Interviewer: The target is an integron gene cassette protein from Pseudomonadota, possibly a single domain of it: MANMQAKVELVTRIRNVLREGGLVEMVVWRLPQPVPPSPHAFKYRLAYVVDGERVVGFDNERGKGDHKHVGALECPYQFVDVDRLIDDFQIEVETWNNAH

The starting binder is a nanobody, numbered sequentially rather than by an antibody scheme: EVQLVESGGGVVQPGGSLRLSCAASGFSVGEYLMSWVRQAPGKGPEWVSSILPGDGLTLYADSVKGRFTISRDNSKNTLYLQMNSLRPEDTALYYCAKEREDSPGFEYSSQGTLVTVSS

Computed backbone of the complex, before any changes:
Amino acid sequence: MANMQAKVELVTRIRNVLREGGLVEMVVWRLPQPVPPSPHAFKYRLAYVVDGERVVGFDNERGKGDHKHVGALECPYQFVDVDRLIDDFQIEVETWNNAH
Amino acid sequence: EVQLVESGGGVVQPGGSLRLSCAASGFSVGEYLMSWVRQAPGKGPEWVSSILPGDGLTLYADSVKGRFTISRDNSKNTLYLQMNSLRPEDTALYYCAKEREDSPGFEYSSQGTLVTVSS
Repeated sequence: MANMQAKVELVTRIRNVLREGGLVEMVVWRLPQPVPPSPHAFKYRLAYVVDGERVVGFDNERGKGDHKHVGALECPYQFVDVDRLIDDFQIEVETWNNAH
Repeated sequence: EVQLVESGGGVVQPGGSLRLSCAASGFSVGEYLMSWVRQAPGKGPEWVSSILPGDGLTLYADSVKGRFTISRDNSKNTLYLQMNSLRPEDTALYYCAKEREDSPGFEYSSQGTLVTVSS
């Protein structure tokens, strides 16, 4: 039983405190099939929450496809792969912290 | 301590329905990837269905799509599998599984619940 595999696999789960009041949460799963409108087989939710408010987010949930949130702005995101997703998210988090 | 207890299996005729339950303790079912896996006699394990935390995205193996529905009730900390239009090839021992916290893979109960579909 220990070798039984579900078709949905966890790729990454990370939870880090970056500064007082600032929390990064990242989770990425590999799915057995793409979930439209995303053309790739990853489902993800990456968030930076400061004092209870999400200030940076990358996700492809709720049928919206790949998109990002920076403050109040929501726009499409061009997914390449998981490593680039994490890098792009980290860049946005650093940009927010440097400006605030 | 993580514990998973399946129930609801039994003997049913083809075309019948069963609802499996998986009572969980030691964690919240809504916070983890939860799955149903089955093992028919003489065969390897087969993934059946999953439900993801967050928006609750559900996924199904092609062999059960349209007939089975995975769901959860967070207030009862319980995972369900509604099985309709059952076929003899659905006969198997059914296990619920929780994704592990910090490593790849799943935690399973030792028991499962047996579903037998026979005429």

Where does it sit?

Designer: Against the target's N-terminal stretch, M1 to V8, and neighboring strands and loops bearing R13, W29 and K43. Every structure and binding effect here is a computational prediction, not a measurement.

Interviewer: The first step is S50E, at a binder serine that grazes target V8. Does it weaken binding?

Designer: Yes, predicted binding is weaker. No reliable pose emerges, but a charge may be unwelcome beside a hydrophobic valine.

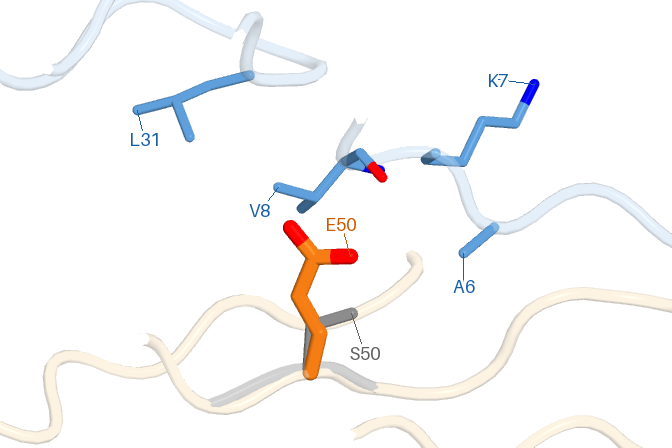
S50E overlaid on the earlier pose near target A6, K7, V8 and L31, with the old side chain gray, the new orange and target residues blue. Throughout, dashed lines are the polar contacts of just the one model drawn; the description keeps to bonds found in a majority of the models.

Interviewer: Is S50L, beside that same valine, worth synthesizing for tighter binding?

Designer: No, it is expected to bind worse, and its placement is uncertain. Since charged and hydrophobic replacements both lose, space may be the limit.

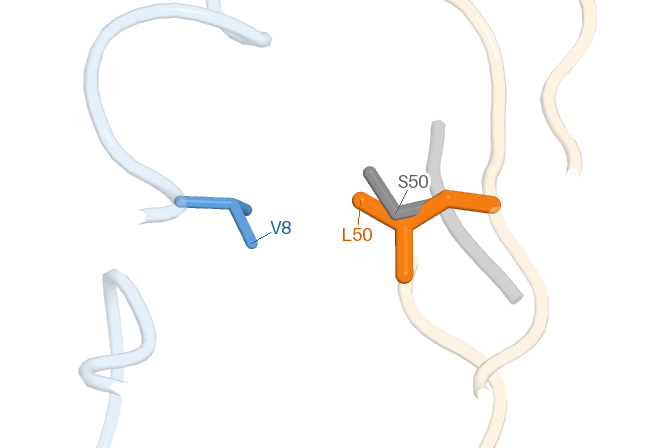
S50L beside target V8.

Interviewer: Binder G54 brushes target R45. Does G54Y improve complementarity?

Designer: No, modelled binding worsens, with no dependable pose. The loop may need glycine's flexibility or small size.

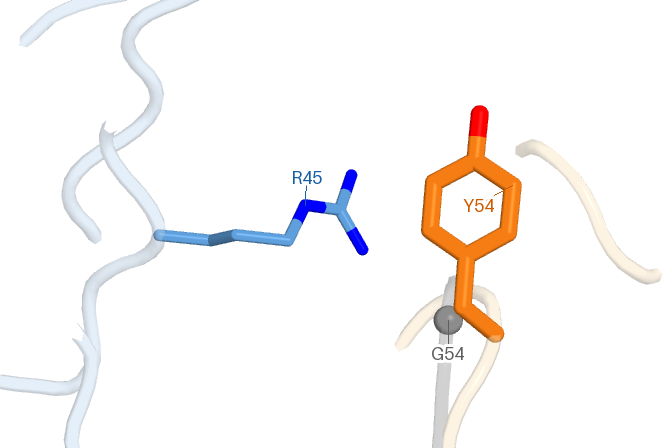
G54Y beside target R45.

Interviewer: L52I+G54A changes that glycine and a leucine resting on target V8, W29 and K43. Is this a weaker binder?

Designer: Yes, by prediction, and its geometry is unclear. Isoleucine's branching near the backbone or alanine's added methyl could disturb the loop; their effects can't be separated.

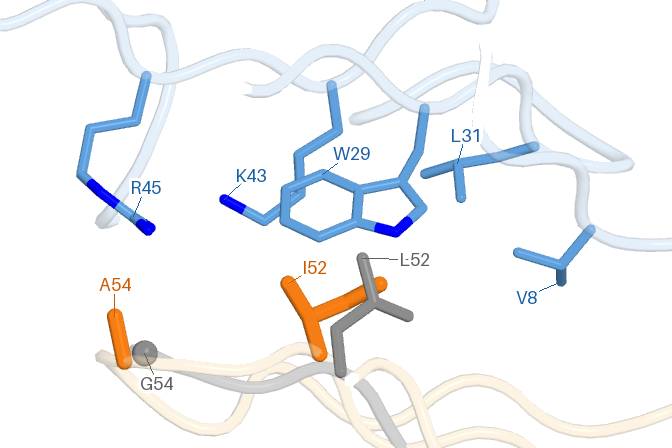
L52I+G54A among target V8, W29, L31, K43 and R45.

Interviewer: Binder L33 leans on target V8. Would L33M be worth making?

Designer: No, computed binding is worse. There is no clear pose, though flexible methionine may fill that space less neatly than leucine.

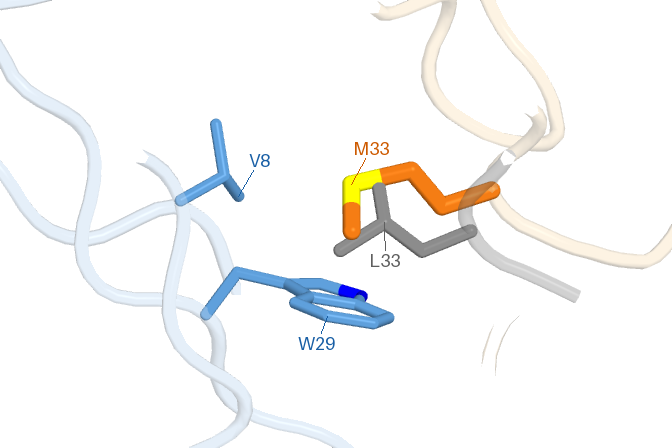
L33M near target V8 and W29.

Interviewer: Binder P53 lies against target W29. Does P53W make a better fit?

Designer: No, predicted binding worsens and the arrangement is unresolved. Tryptophan adds bulk and removes proline's backbone constraint, either of which could hurt.

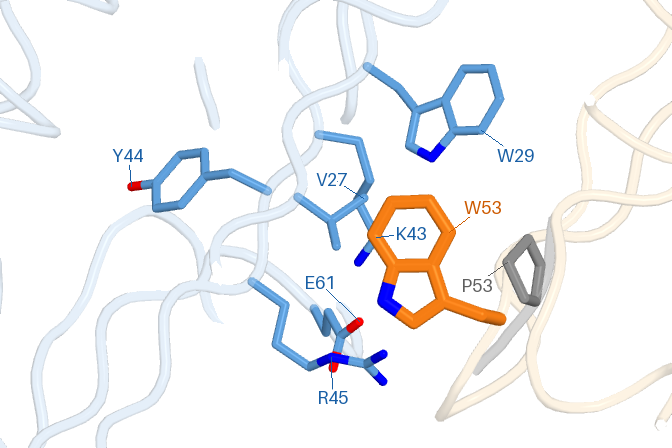
P53W near target W29, K43, R45 and E61.

Interviewer: Binder L57 contacts target V35 and K43, while binder F106 skims target V8. Does L57H+F106W weaken binding?

Designer: Yes, it is modelled as weaker, without a trustworthy pose. Polar histidine might sacrifice leucine's packing, but neither mutation is isolated.

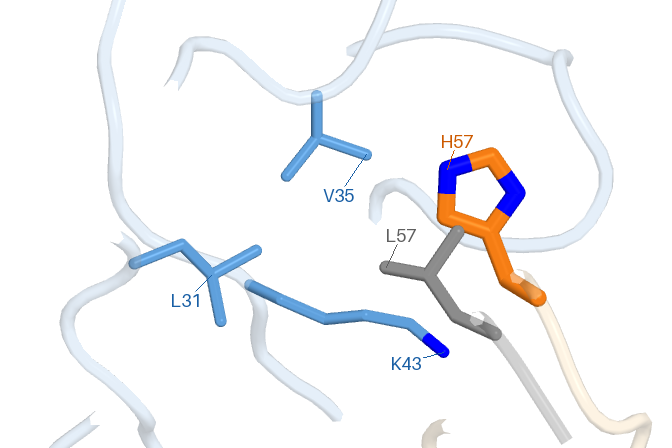
L57H near target L31, V35 and K43.

Interviewer: Binder S35 has no consistent target contact. Is S35T worth synthesizing?

Designer: Yes, predicted binding is far stronger, and it replaces the start as the running best. Threonine has no consistent contact either, though binder E101 gains a backbone hydrogen bond to target R13. The effect may be indirect, with the extra methyl steadying the nanobody's own packing.

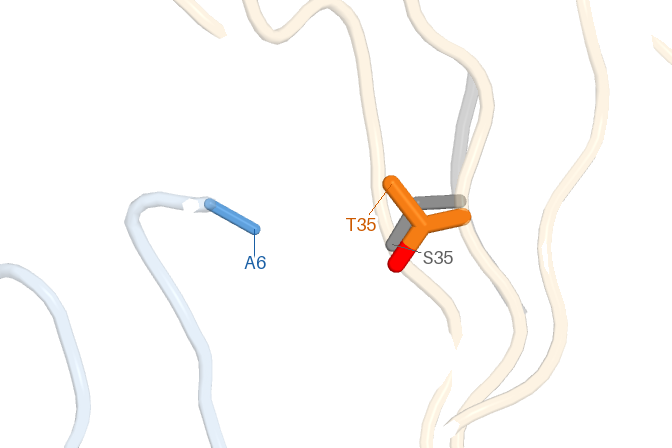
S35T with target A6.

Interviewer: Binder D55 forms a salt bridge with target K43, touches target R62 and like-charged E61, and hydrogen-bonds to that arginine's backbone. Does adding D55Y improve complementarity?

Designer: No, computed binding is far worse, with no settled pose. Losing the salt bridge probably outweighs any relief from charge repulsion.

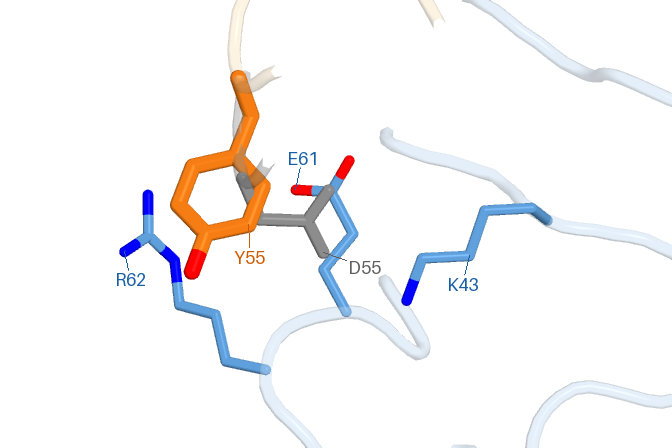
D55Y near target K43, E61 and R62.

Interviewer: Binder Y32 rests against target R13. Does Y32W make a weaker binder?

Designer: Not weaker, just about equivalent in the prediction, so tyrosine stays. Tryptophan meets the same arginine, suggesting either ring serves. Elsewhere, binder Q39 gains contact with target M1, while binder L59 loses target P32.

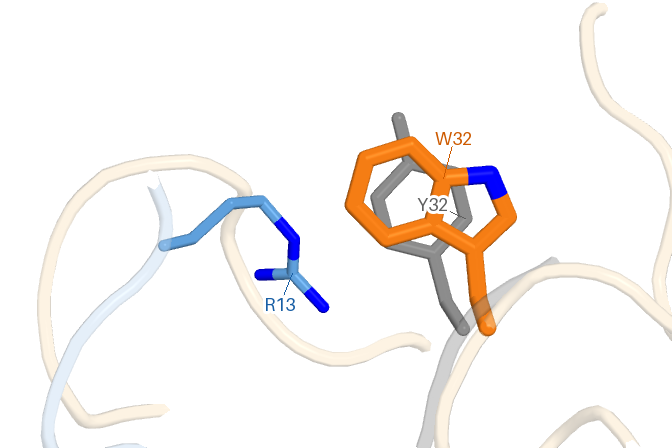
Y32W beside target R13.

Interviewer: Binder E99 makes a salt bridge with target R13 and a hydrogen bond to target W29; binder Y108 hydrogen-bonds to target M4's backbone. Is E99D+Y108M worth making?

Designer: No, it is expected to bind worse. Aspartate hardly reaches either partner, methionine lies against target M4, and binder E101 loses its backbone bond to target R13. The acid may be too short, though either mutation could contribute.

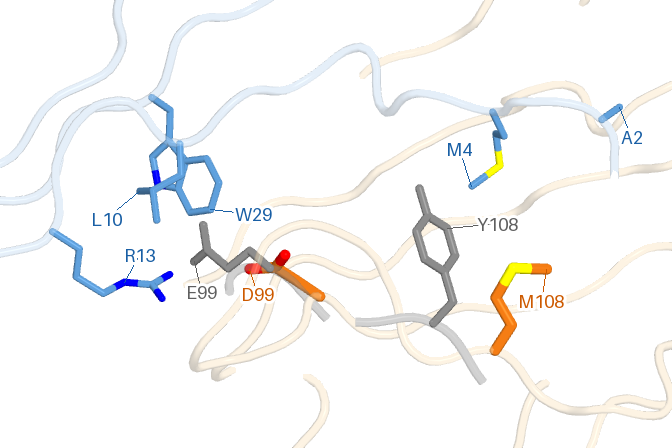
E99D+Y108M near target M4, R13 and W29.

Interviewer: S103T+Y108R replaces that same tyrosine and a serine just reaching target L10. Does the fit improve?

Designer: No, modelled binding worsens. Neither new residue holds a target contact, and binder R100 loses its backbone hydrogen bond to target R13. Arginine may suit the target's methionine-bearing N-terminus poorly, but threonine could share the blame.

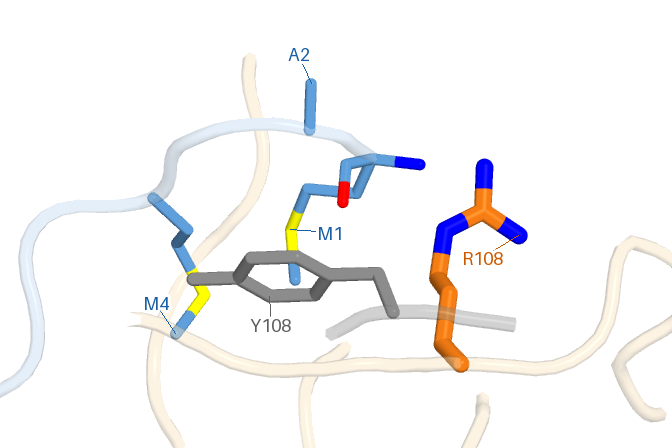
Y108R near target M1, A2 and M4.

Interviewer: L33I+D55T changes the leucine now against target V8 and W29, and the aspartate paired with target K43. Is binding weaker?

Designer: Yes, far weaker by prediction, with no credible placement. Threonine cannot keep the salt bridge, and isoleucine reshapes the hydrophobic surface; either could be responsible.

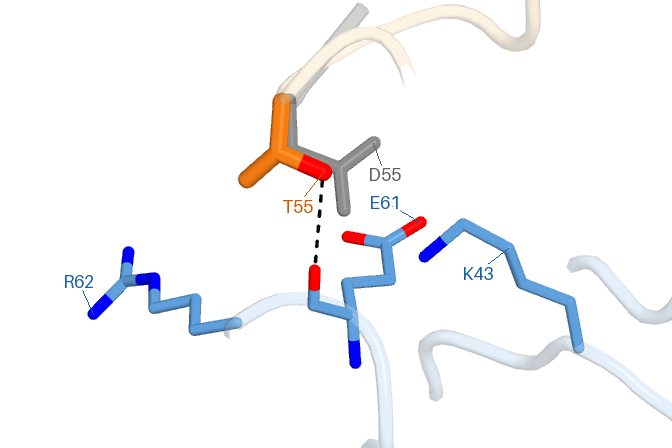
D55T near target K43, E61 and R62.

Interviewer: What about E99F, at the glutamate bonded to target R13 and W29? Is it worth synthesizing?

Designer: No, predicted binding falls sharply, and the pose is uncertain. Phenylalanine can supply neither the salt bridge nor the hydrogen bond, which likely explains the drop.

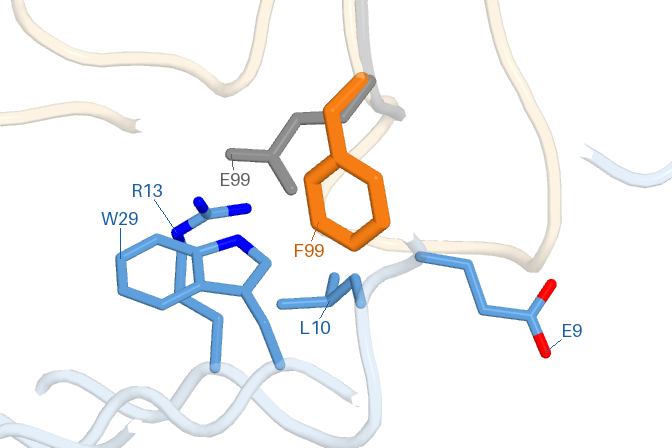
E99F overlaid on the earlier pose near target E9, L10, R13 and W29.

Interviewer: Binder D102 makes no lasting target contact. Does D102Y improve complementarity?

Designer: Yes, computed binding improves, and it joins S35T in the running best. Tyrosine only brushes target R13 and R15, so the contacts don't really explain the gain.

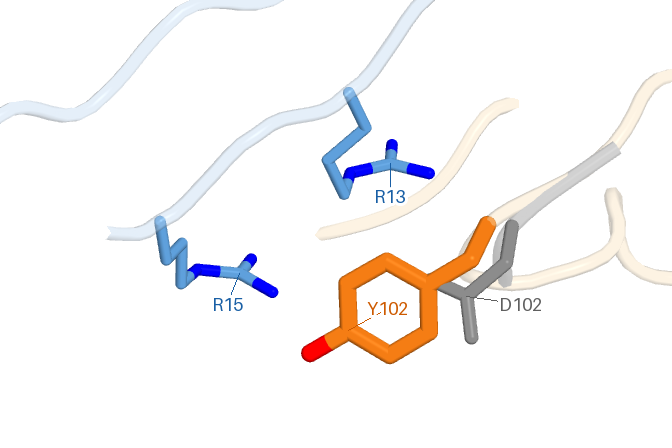
D102Y near target R13 and R15.

Interviewer: Binder L33 still sits against target V8 and W29. Does L33Q weaken binding?

Designer: Yes, it is modelled as much weaker, with no reliable pose. A polar amide probably suits this hydrophobic patch badly, and methionine's result suggests shape matters too.

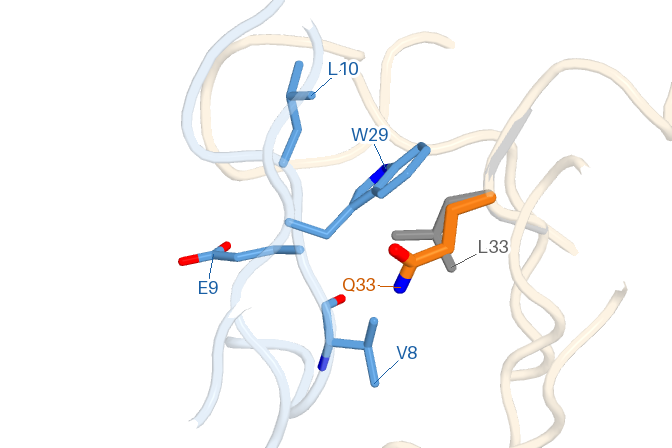
L33Q overlaid on the earlier pose near target V8, E9, L10 and W29.

Interviewer: Binder L52 now contacts target W29, L31 and K43, and binder F106 meets target A6. Is L52F+F106W worth making?

Designer: Yes, predicted binding is stronger, and both enter the running best. Phenylalanine keeps leucine's partners and adds target V8, while tryptophan stays on target A6. Binder W47 also picks up that valine as binder L59 leaves it. Larger rings may fill the interface more fully, but neither earns sole credit, and F106W also appears in the weaker pair with L57H.

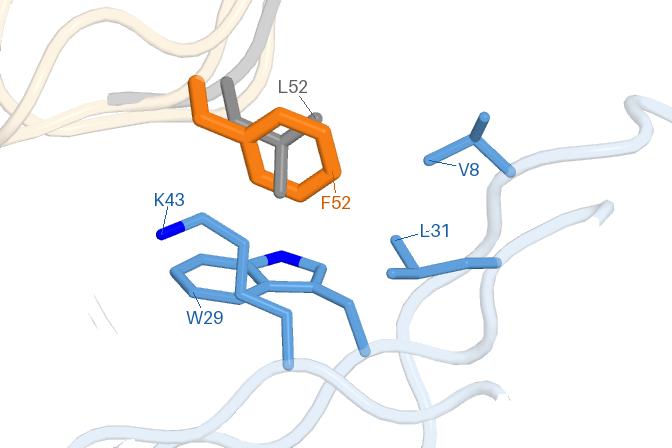
L52F among target V8, W29, L31 and K43.

Interviewer: Binder Y108 now rests on target M1. Does Y108F improve the fit?

Designer: No, computed binding is essentially unchanged, so tyrosine stays. Phenylalanine touches target M1 and M4, while binder Y32 loses contact with target R13. The hydroxyl appears dispensable here.

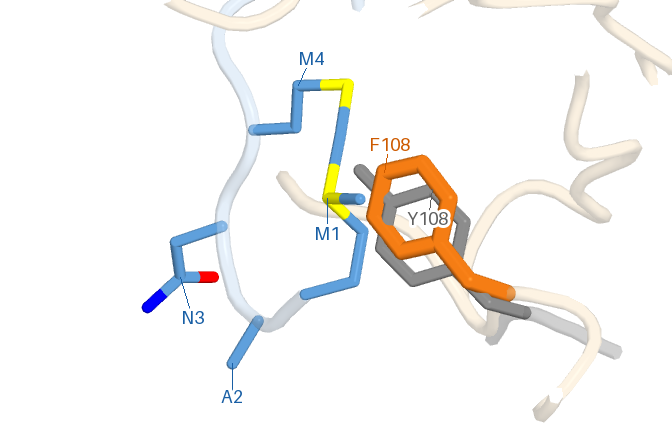
Y108F near target M1, A2, N3 and M4.

Interviewer: Which design ranks highest overall?

Designer: The one carrying S35T+L52F+D102Y+F106W. It is predicted to bind far better than the start, with moderate confidence in its interface: EVQLVESGGGVVQPGGSLRLSCAASGFSVGEYLMTWVRQAPGKGPEWVSSIFPGDGLTLYADSVKGRFTISRDNSKNTLYLQMNSLRPEDTALYYCAKEREYSPGWEYSSQGTLVTVSS

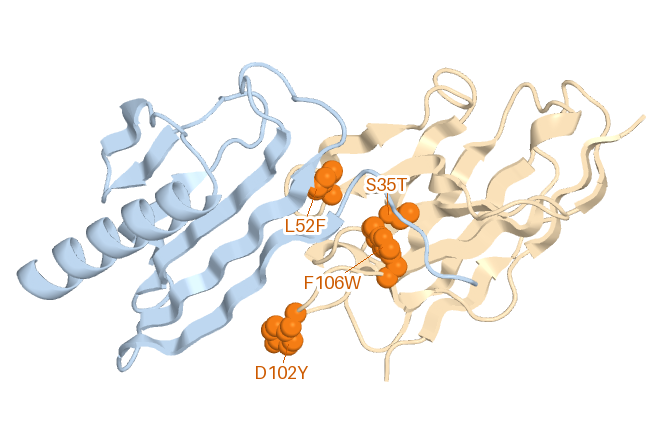
The final complex, with the target pale blue, the binder pale orange and side chains differing from the start as orange spheres.

Interviewer: What does this target want from a binder?

Designer: The predictions favor a closely fitted hydrophobic center, with binder L33, F52 and P53 covering the patch around target V8 and W29. Two binder acids flank it: D55 for target K43, and E99, apparently needing its full reach, for target R13. That arginine also receives backbone hydrogen bonds from binder R100 and E101.

On the binder, they also favor threonine at 35 and tyrosine at 102, despite little direct contact, and tryptophan at 106 together with F52. Positions 32 and 108 accept either aromatic ring tried. They argue against large side chains at 50, 53 or 54, polarity at 33, and giving up either acid.